The target was the gamma subunit of a bacterial 2-oxoglutarate/2-oxoacid ferredoxin oxidoreductase: MTHETVFSGFGGQGVLTMGMILGYAAIFEGKEVTWMPSYGPEMRGGTANCITIVSDEMISSPIISKFDTVVALNQPSIDKFEKAVKPGGNILYDTTTTLKPPTRSDIHIYSLPAGDIAVELKNTKVLNMIMLGAFIKITNVVSVESIWKGLQSVLPERYHKLIPLNQEAFMRGYNAVNVDSAVLI

The starting design was an 89-residue minibinder: NLTDDELEKKMKTVFTDERLIILQFDDGRFFIMLKTRRYLKMSKEEQRKYLNHMVREYLKHSKKKDPKKEGEEEKKIINEQLGIKFIDN

Co-folded model of the target and the binder:
Amino acid sequence: MTHETVFSGFGGQGVLTMGMILGYAAIFEGKEVTWMPSYGPEMRGGTANCITIVSDEMISSPIISKFDTVVALNQPSIDKFEKAVKPGGNILYDTTTTLKPPTRSDIHIYSLPAGDIAVELKNTKVLNMIMLGAFIKITNVVSVESIWKGLQSVLPERYHKLIPLNQEAFMRGYNAVNVDSAVLI
Amino acid sequence: NLTDDELEKKMKTVFTDERLIILQFDDGRFFIMLKTRRYLKMSKEEQRKYLNHMVREYLKHSKKKDPKKEGEEEKKIINEQLGIKFIDN
């Protein structure tokens, strides 16, 4: 299998961390992975994105322009990346701050109120983990157990006491994903 | 196109452990590559060719208006998210 994902949001929303946790989870499962962050003037409002490719095969390029899954943490990311989803692929977005949801009929559209969930958890800094939970529910590219190993590998030691909160945030997202529309056949 | 020798003269390893390699280019940009189990089992020559291939793919798509400023921002993010401290040159 090969799964090509872009995580996209504002700088400071932990988008690069999402990709790195997935990357280390894939390594723990013995898979090939590339992790490629990008900050660029190509996205207004100081957006950041991270391309993460997980594969059972060797990966030829860490940068690609079409994705199996787009995970969009904000409206500019939806606006930029909806068109980059492969036909039959997935887009996952946060309803809390979205004004214009995705509308393509040839892709699977998933959503959750991740921003609202972060408020309920009294920590806006775990939005990325909530979205990663929904991503794993949808794609199952790695196990939840592998995500725990990835999380422990990525968080600096001074933040290890926050692992239980990040795990809770992840599971809240995993259990909250909605199917807005699905491609038939 | 640059040969492997020419490419390697324009970059240096600024951190490596069992998990990843971090390179810095002459213009200050950083490149990070995760070490998979397959990569770690490669011969040194296979690792060199694989790394340089990934660097070439990165440089082909990573066109920055201000590489020095971008590199300083990347250094801060790498330190903050990974807890890695670089030796300043």

The site on the target comprised a helical face (Leu16, Thr17, Met20, Tyr24, Ile27), a strand running from Glu32 to Tyr39, and a loop from Met58 to Ile63. The binder's third strand lay against target Trp35 and Met36, its second helix approached Glu32, its third helix followed the loop, and its fourth reached Leu16, Thr17 and Tyr39. All structures and outcomes described here were predicted by a model, and none was checked by experiment. Each mutation was made in the best design so far, termed the parent, and compared with it.

Trial 1 introduced E80H in the binder's fourth helix, where Glu80 only grazed target Arg158. By the model, the variant was about as likely to bind as the parent, which was retained. His80 found no steady partner, suggesting a peripheral position, and contacts gained elsewhere with target Tyr24 and Ile27 brought no evident benefit.

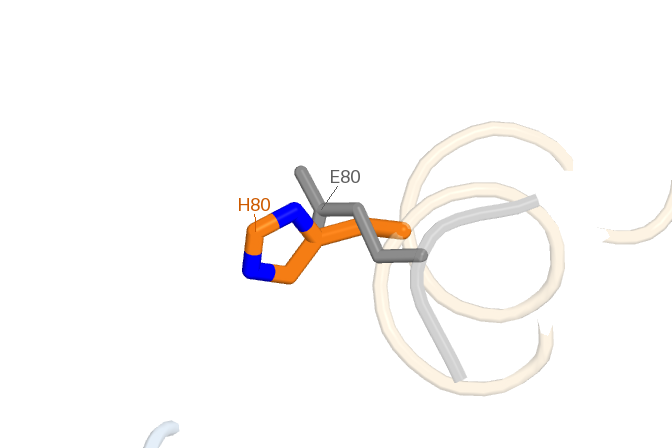
E80H, with no target residue near enough to draw; close-ups show the old side chain in gray, the new one in orange and target residues in blue. Here and below, any dashes link polar atoms that lie close in one sampled model; the text follows the consensus of the predictions, so the two can differ.

In trial 2, I77L changed a fourth-helix residue that rested against target Leu16 and Tyr39. The model judged this design more likely to bind, and it became the parent. Leu77 kept the same partners, while binder Leu34 gained packing against target Met20 and binder Arg37 a hydrogen bond to the backbone of target Ile27. Leucine suits helices better than β-branched isoleucine does, which may have helped the binder settle onto the site.

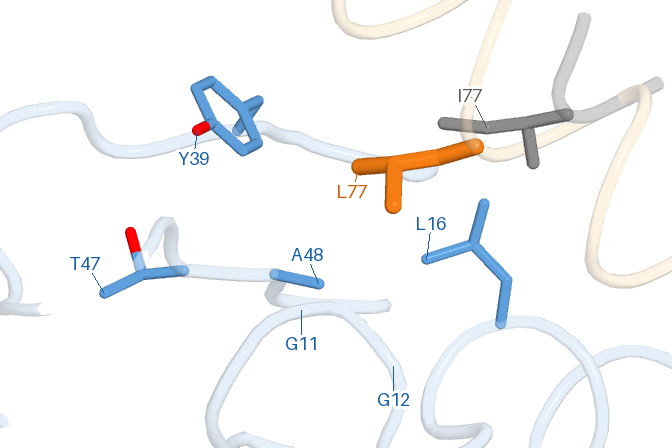
I77L, with nearby target residues including Gly11, Leu16 and Tyr39.

Trial 3 reversed a charge in the second helix with R37D. Arg37 had hydrogen-bonded to the target backbone at Ile27 and Phe28 and lain against Gly30. Predicted binding became more likely, and the mutation was carried forward. Asp37 only brushed target Ile27 and Gly30, although binder Arg19 now packed against Ile27. The contacts did not readily explain the gain; aspartate may have suited the start of the helix or eased repulsion from binder Arg38.

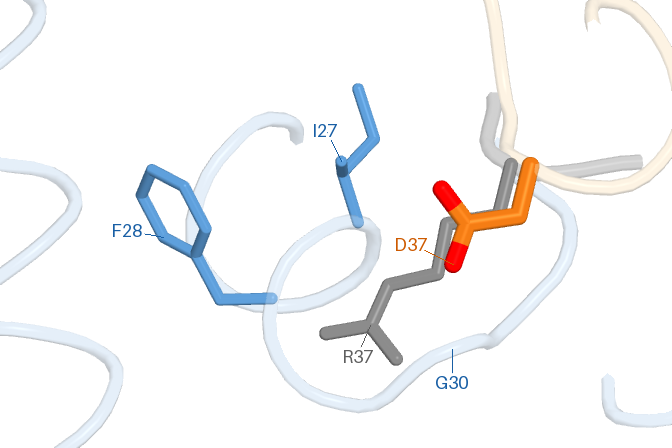
R37D beside target Ile27, Phe28 and Gly30.

Trial 4 tested E57N in the third helix, where Glu57 lay against target Ser61. The modelled likelihood of binding hardly moved, and the parent stood. Asn57 kept that contact and hydrogen-bonded to the backbone of target Ser60, while binder Tyr50 and Met54 added contacts along the same loop. New hydrogen bonds at a loop may simply have replaced bonds to water.

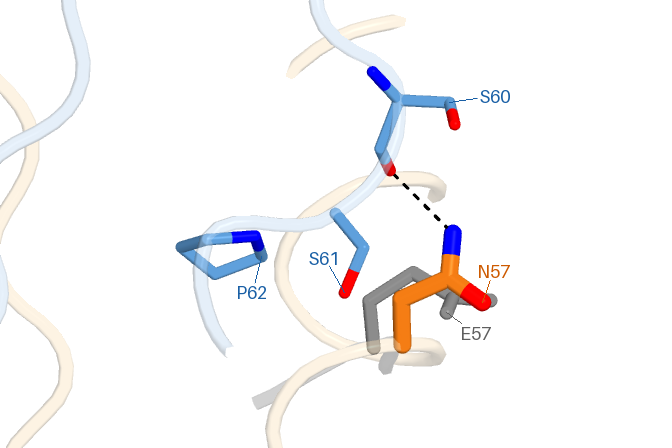
E57N with target Ser60, Ser61 and Pro62.

Binder Glu73, which leaned on target Tyr39 from the fourth helix, was replaced in trial 5 (E73I). The variant was neither more nor less likely to bind, by the model, and was set aside. Ile73 met the same tyrosine, so a more hydrophobic side chain apparently added little to the packing that glutamate supplied.

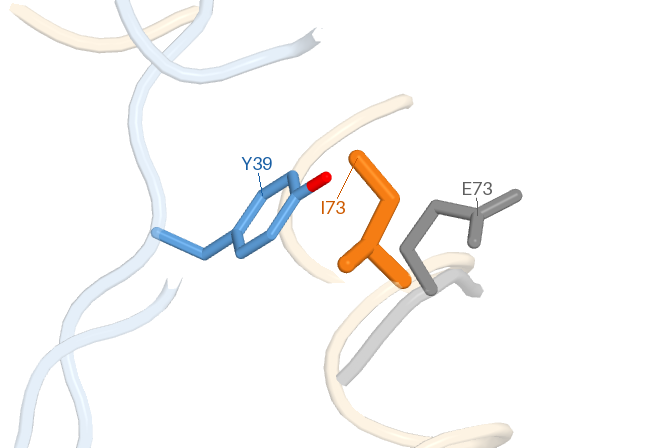
E73I next to target Tyr39.

Trial 6 made F31I in the third strand, where Phe31 packed against target Met36. The model found binding about equally likely, and Phe31 stayed. Ile31 scarcely reached Met36, which suggested that close aromatic packing was dispensable when the side chain remained hydrophobic.

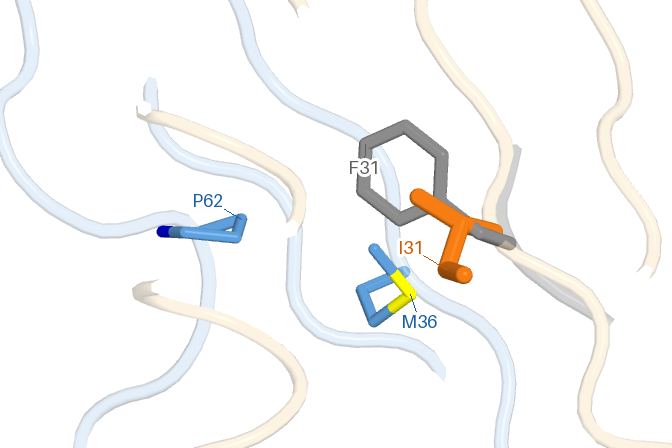
F31I with target Met36 and Pro62.

In trial 7, F30L altered the adjacent strand residue, Phe30, which had no stable contact with the target. This variant was more likely to bind, according to the model, and replaced the parent. Leu30 made only a glancing contact with target Met36, but binder Ile78 now packed against target Trp35. The benefit was probably indirect, with the smaller side chain perhaps letting the fourth helix sit differently against the strand and the target.

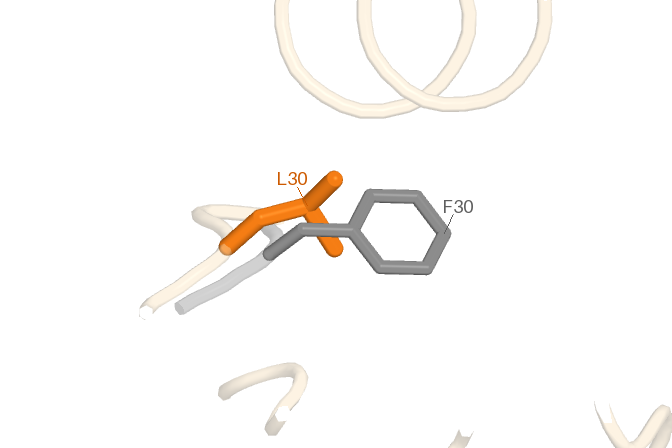
F30L, with no target residue close enough to be shown.

Trial 8 placed L82Y in the fourth helix, where Leu82 nestled against target Met20 and Trp35. By the model, the variant was far less likely to bind, and it was discarded. Tyr82 touched target Met20 and Val154 but no longer Trp35. Binder Leu34, Leu77 and Ile78 also lost their packing against target Met20, Gly11 and Trp35, respectively. The larger, hydroxyl-bearing ring probably did not fit this hydrophobic patch and displaced its neighbors.

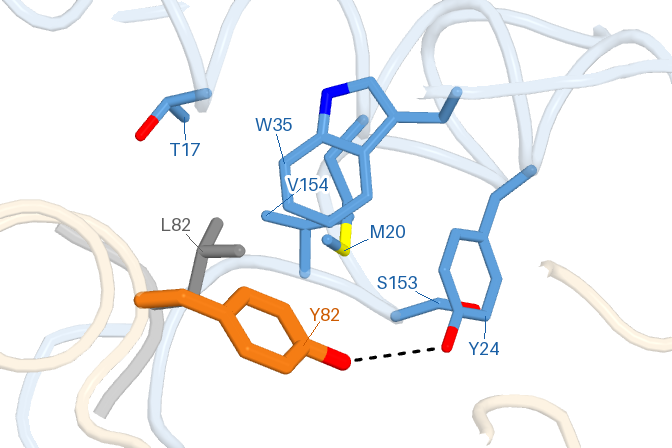
L82Y among target residues including Met20, Tyr24, Trp35 and Val154.

Trial 9 returned to binder Phe31, still lying against target Met36, with F31R. The model rated the result less likely to bind, so the parent was kept. Arg31 had no lasting contact with the target. Because isoleucine had largely given up the Met36 contact without penalty, the likelier cause was the introduction of a charge into hydrophobic surroundings.

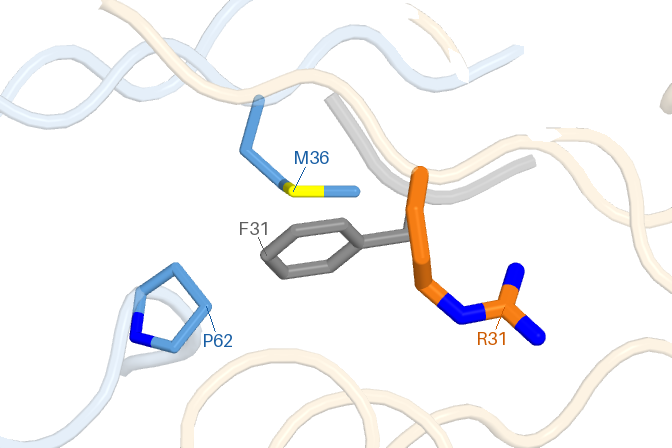
F31R with target Met36 and Pro62.

In trial 10, Y58F removed the hydroxyl from a third-helix tyrosine that contacted target Met36 and Ile63. The predicted chance of binding was essentially unchanged, and the mutation was not adopted. Phe58 held both contacts, implying that the ring provided the packing and the hydroxyl mattered little.

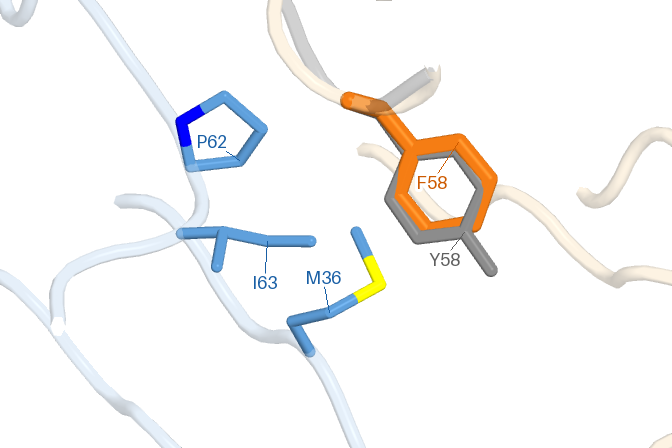
Y58F near target Met36, Pro62 and Ile63.

Trial 11 examined Q81E in the fourth helix. Gln81 hydrogen-bonded to the target backbone at Gly11, Leu16 and Thr17, lay against Gly14, and bonded to Thr17 through its own backbone. Binding was about as likely as before in the model, and Gln81 was retained. Glu81 packed against target Gly14 and Leu16 and bonded to the backbone of Val15, Leu16 and Thr17, as well as to the Thr17 side chain. Backbone NH groups at the start of a helix are free to donate hydrogen bonds, which probably let either an amide or a carboxylate serve.

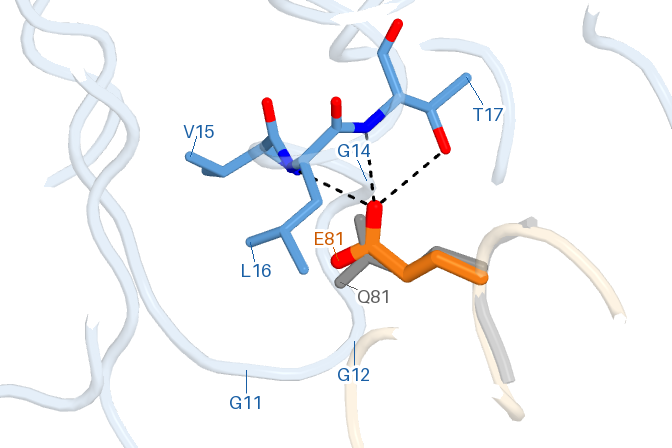
Q81E with target Gly11, Gly12 and Gly14 through Thr17.

Trial 12 introduced S62A in a binder loop, where Ser62 lightly touched target Ile63. The model saw no appreciable difference in the likelihood of binding, leaving the parent in place. Ala62 made the same marginal contact, so the hydroxyl seemed to contribute little.

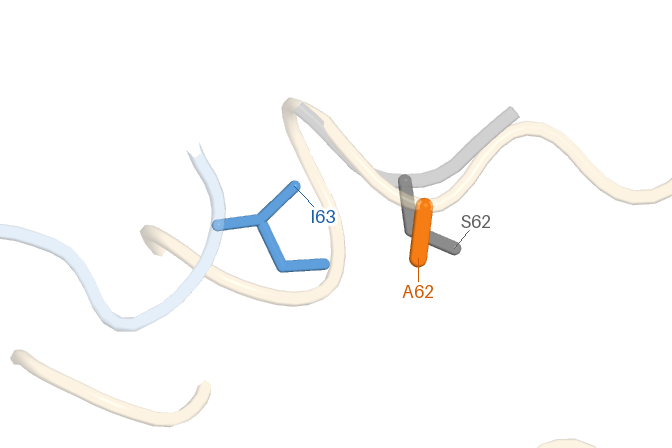
S62A beside target Ile63.

Trial 13 revisited binder Glu73 and its contact with target Tyr39, this time with E73M. Variant and parent were similarly likely to bind, by the model, and glutamate remained. Met73 also rested on Tyr39. With charged, branched and flexible side chains faring alike, the position appeared permissive.

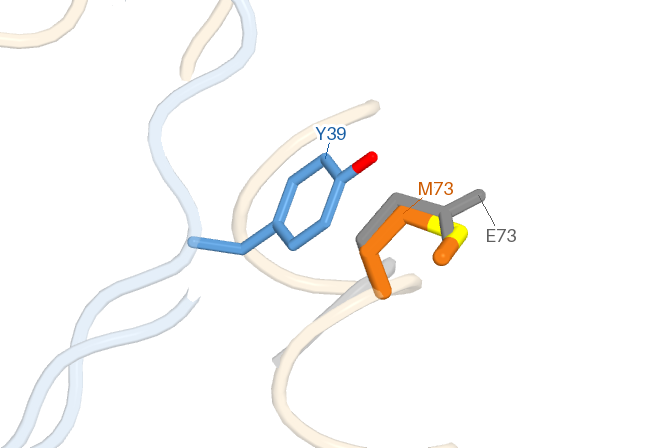
E73M next to target Tyr39.

In trial 14, R19V shortened a binder loop residue that stretched across target Tyr24 and Ile27. The predicted likelihood of binding stayed level, and the mutation was not kept. Val19 reached only Tyr24, and binder Leu34 lost its own contact with that tyrosine. These particular contacts were apparently of modest value, or their loss was offset in ways the structure did not reveal.

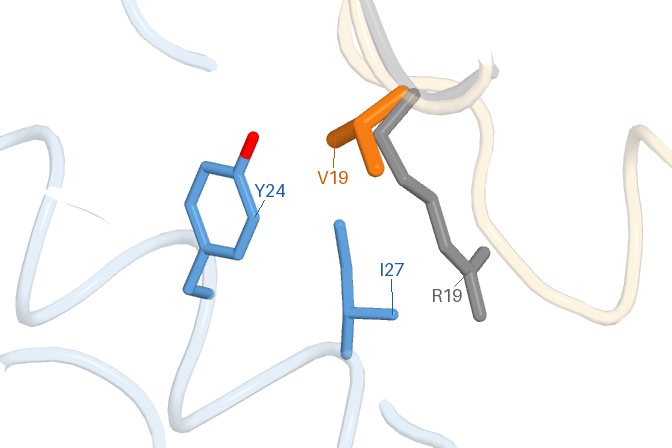
R19V with target Tyr24 and Ile27.

Trial 15 made I78M in the fourth helix, where Ile78 sat against target Trp35. This left the design about as likely to bind in the model, and the parent was unchanged. Met78 kept Trp35 and extended to target Pro37, but the cost of ordering a more flexible side chain may have cancelled the added packing.

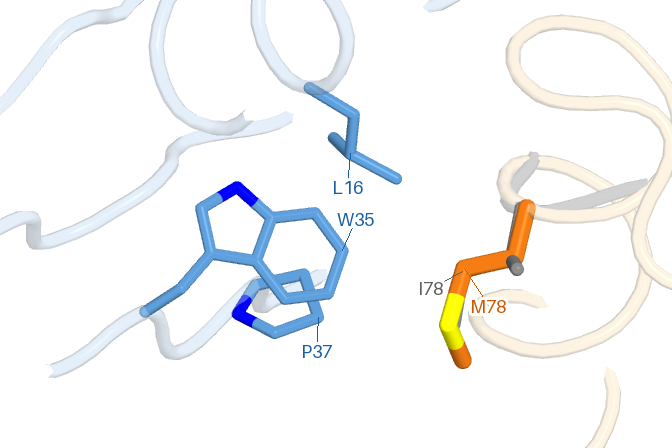
I78M near target Leu16, Trp35 and Pro37.

Trial 16 tested I32V in the third strand, where Ile32 contacted target Trp35 and Pro37. By the model, binding was no more or less likely, and Ile32 was retained. Val32 preserved both contacts, suggesting that a slightly smaller β-branched residue was sufficient.

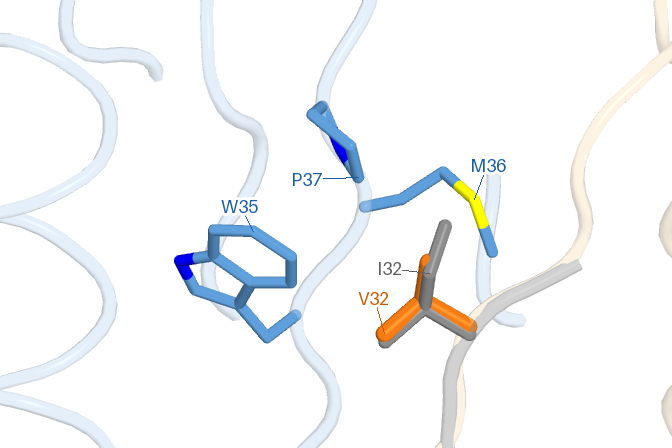
I32V with target Trp35, Met36 and Pro37.

The best design overall carried I77L, R37D and F30L: NLTDDELEKKMKTVFTDERLIILQFDDGRLFIMLKTDRYLKMSKEEQRKYLNHMVREYLKHSKKKDPKKEGEEEKKLINEQLGIKFIDN

By the model, it was far more likely to bind than the starting design, and its interface was predicted with confidence.

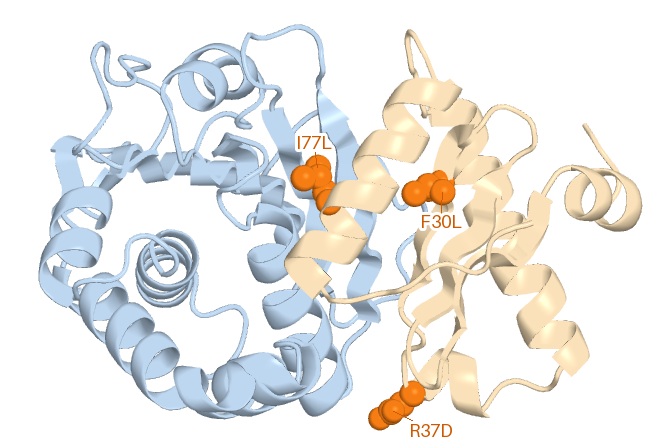
The final complex, with the target in pale blue, the binder in pale orange and side chains that differ from the start as orange spheres.

Taken together, the predictions favored a closely fitted aliphatic surface over target Met20 and Trp35, supplied by binder Leu20, Ile32, Leu34, Ile78 and Leu82. Valine at binder position 32 and methionine at 78 were tolerated. Leucine was preferred to isoleucine at 77, beside target Tyr39, and to phenylalanine at 30, just behind the interface, while aspartate was preferred to arginine at 37 on the rim. Near target Met36, the model accepted either hydrophobic residue tried at binder position 31 and either aromatic ring at 58.

Polar contacts flanked this core. Glutamine or glutamate at binder position 81 engaged the target backbone around Leu16 and Thr17. Binder Thr36 hydrogen-bonded to target Glu32, with which binder Arg38 formed a salt bridge, and binder His53 and Glu74 bonded to the target backbone at Ser60 and Tyr39, respectively; these residues were never varied, so their importance was inferred from structure alone. The substitutions tried at binder positions 19, 57, 62, 73 and 80 made little difference. The predictions argued against arginine at position 31 and, most strongly, against a bulky tyrosine in place of Leu82.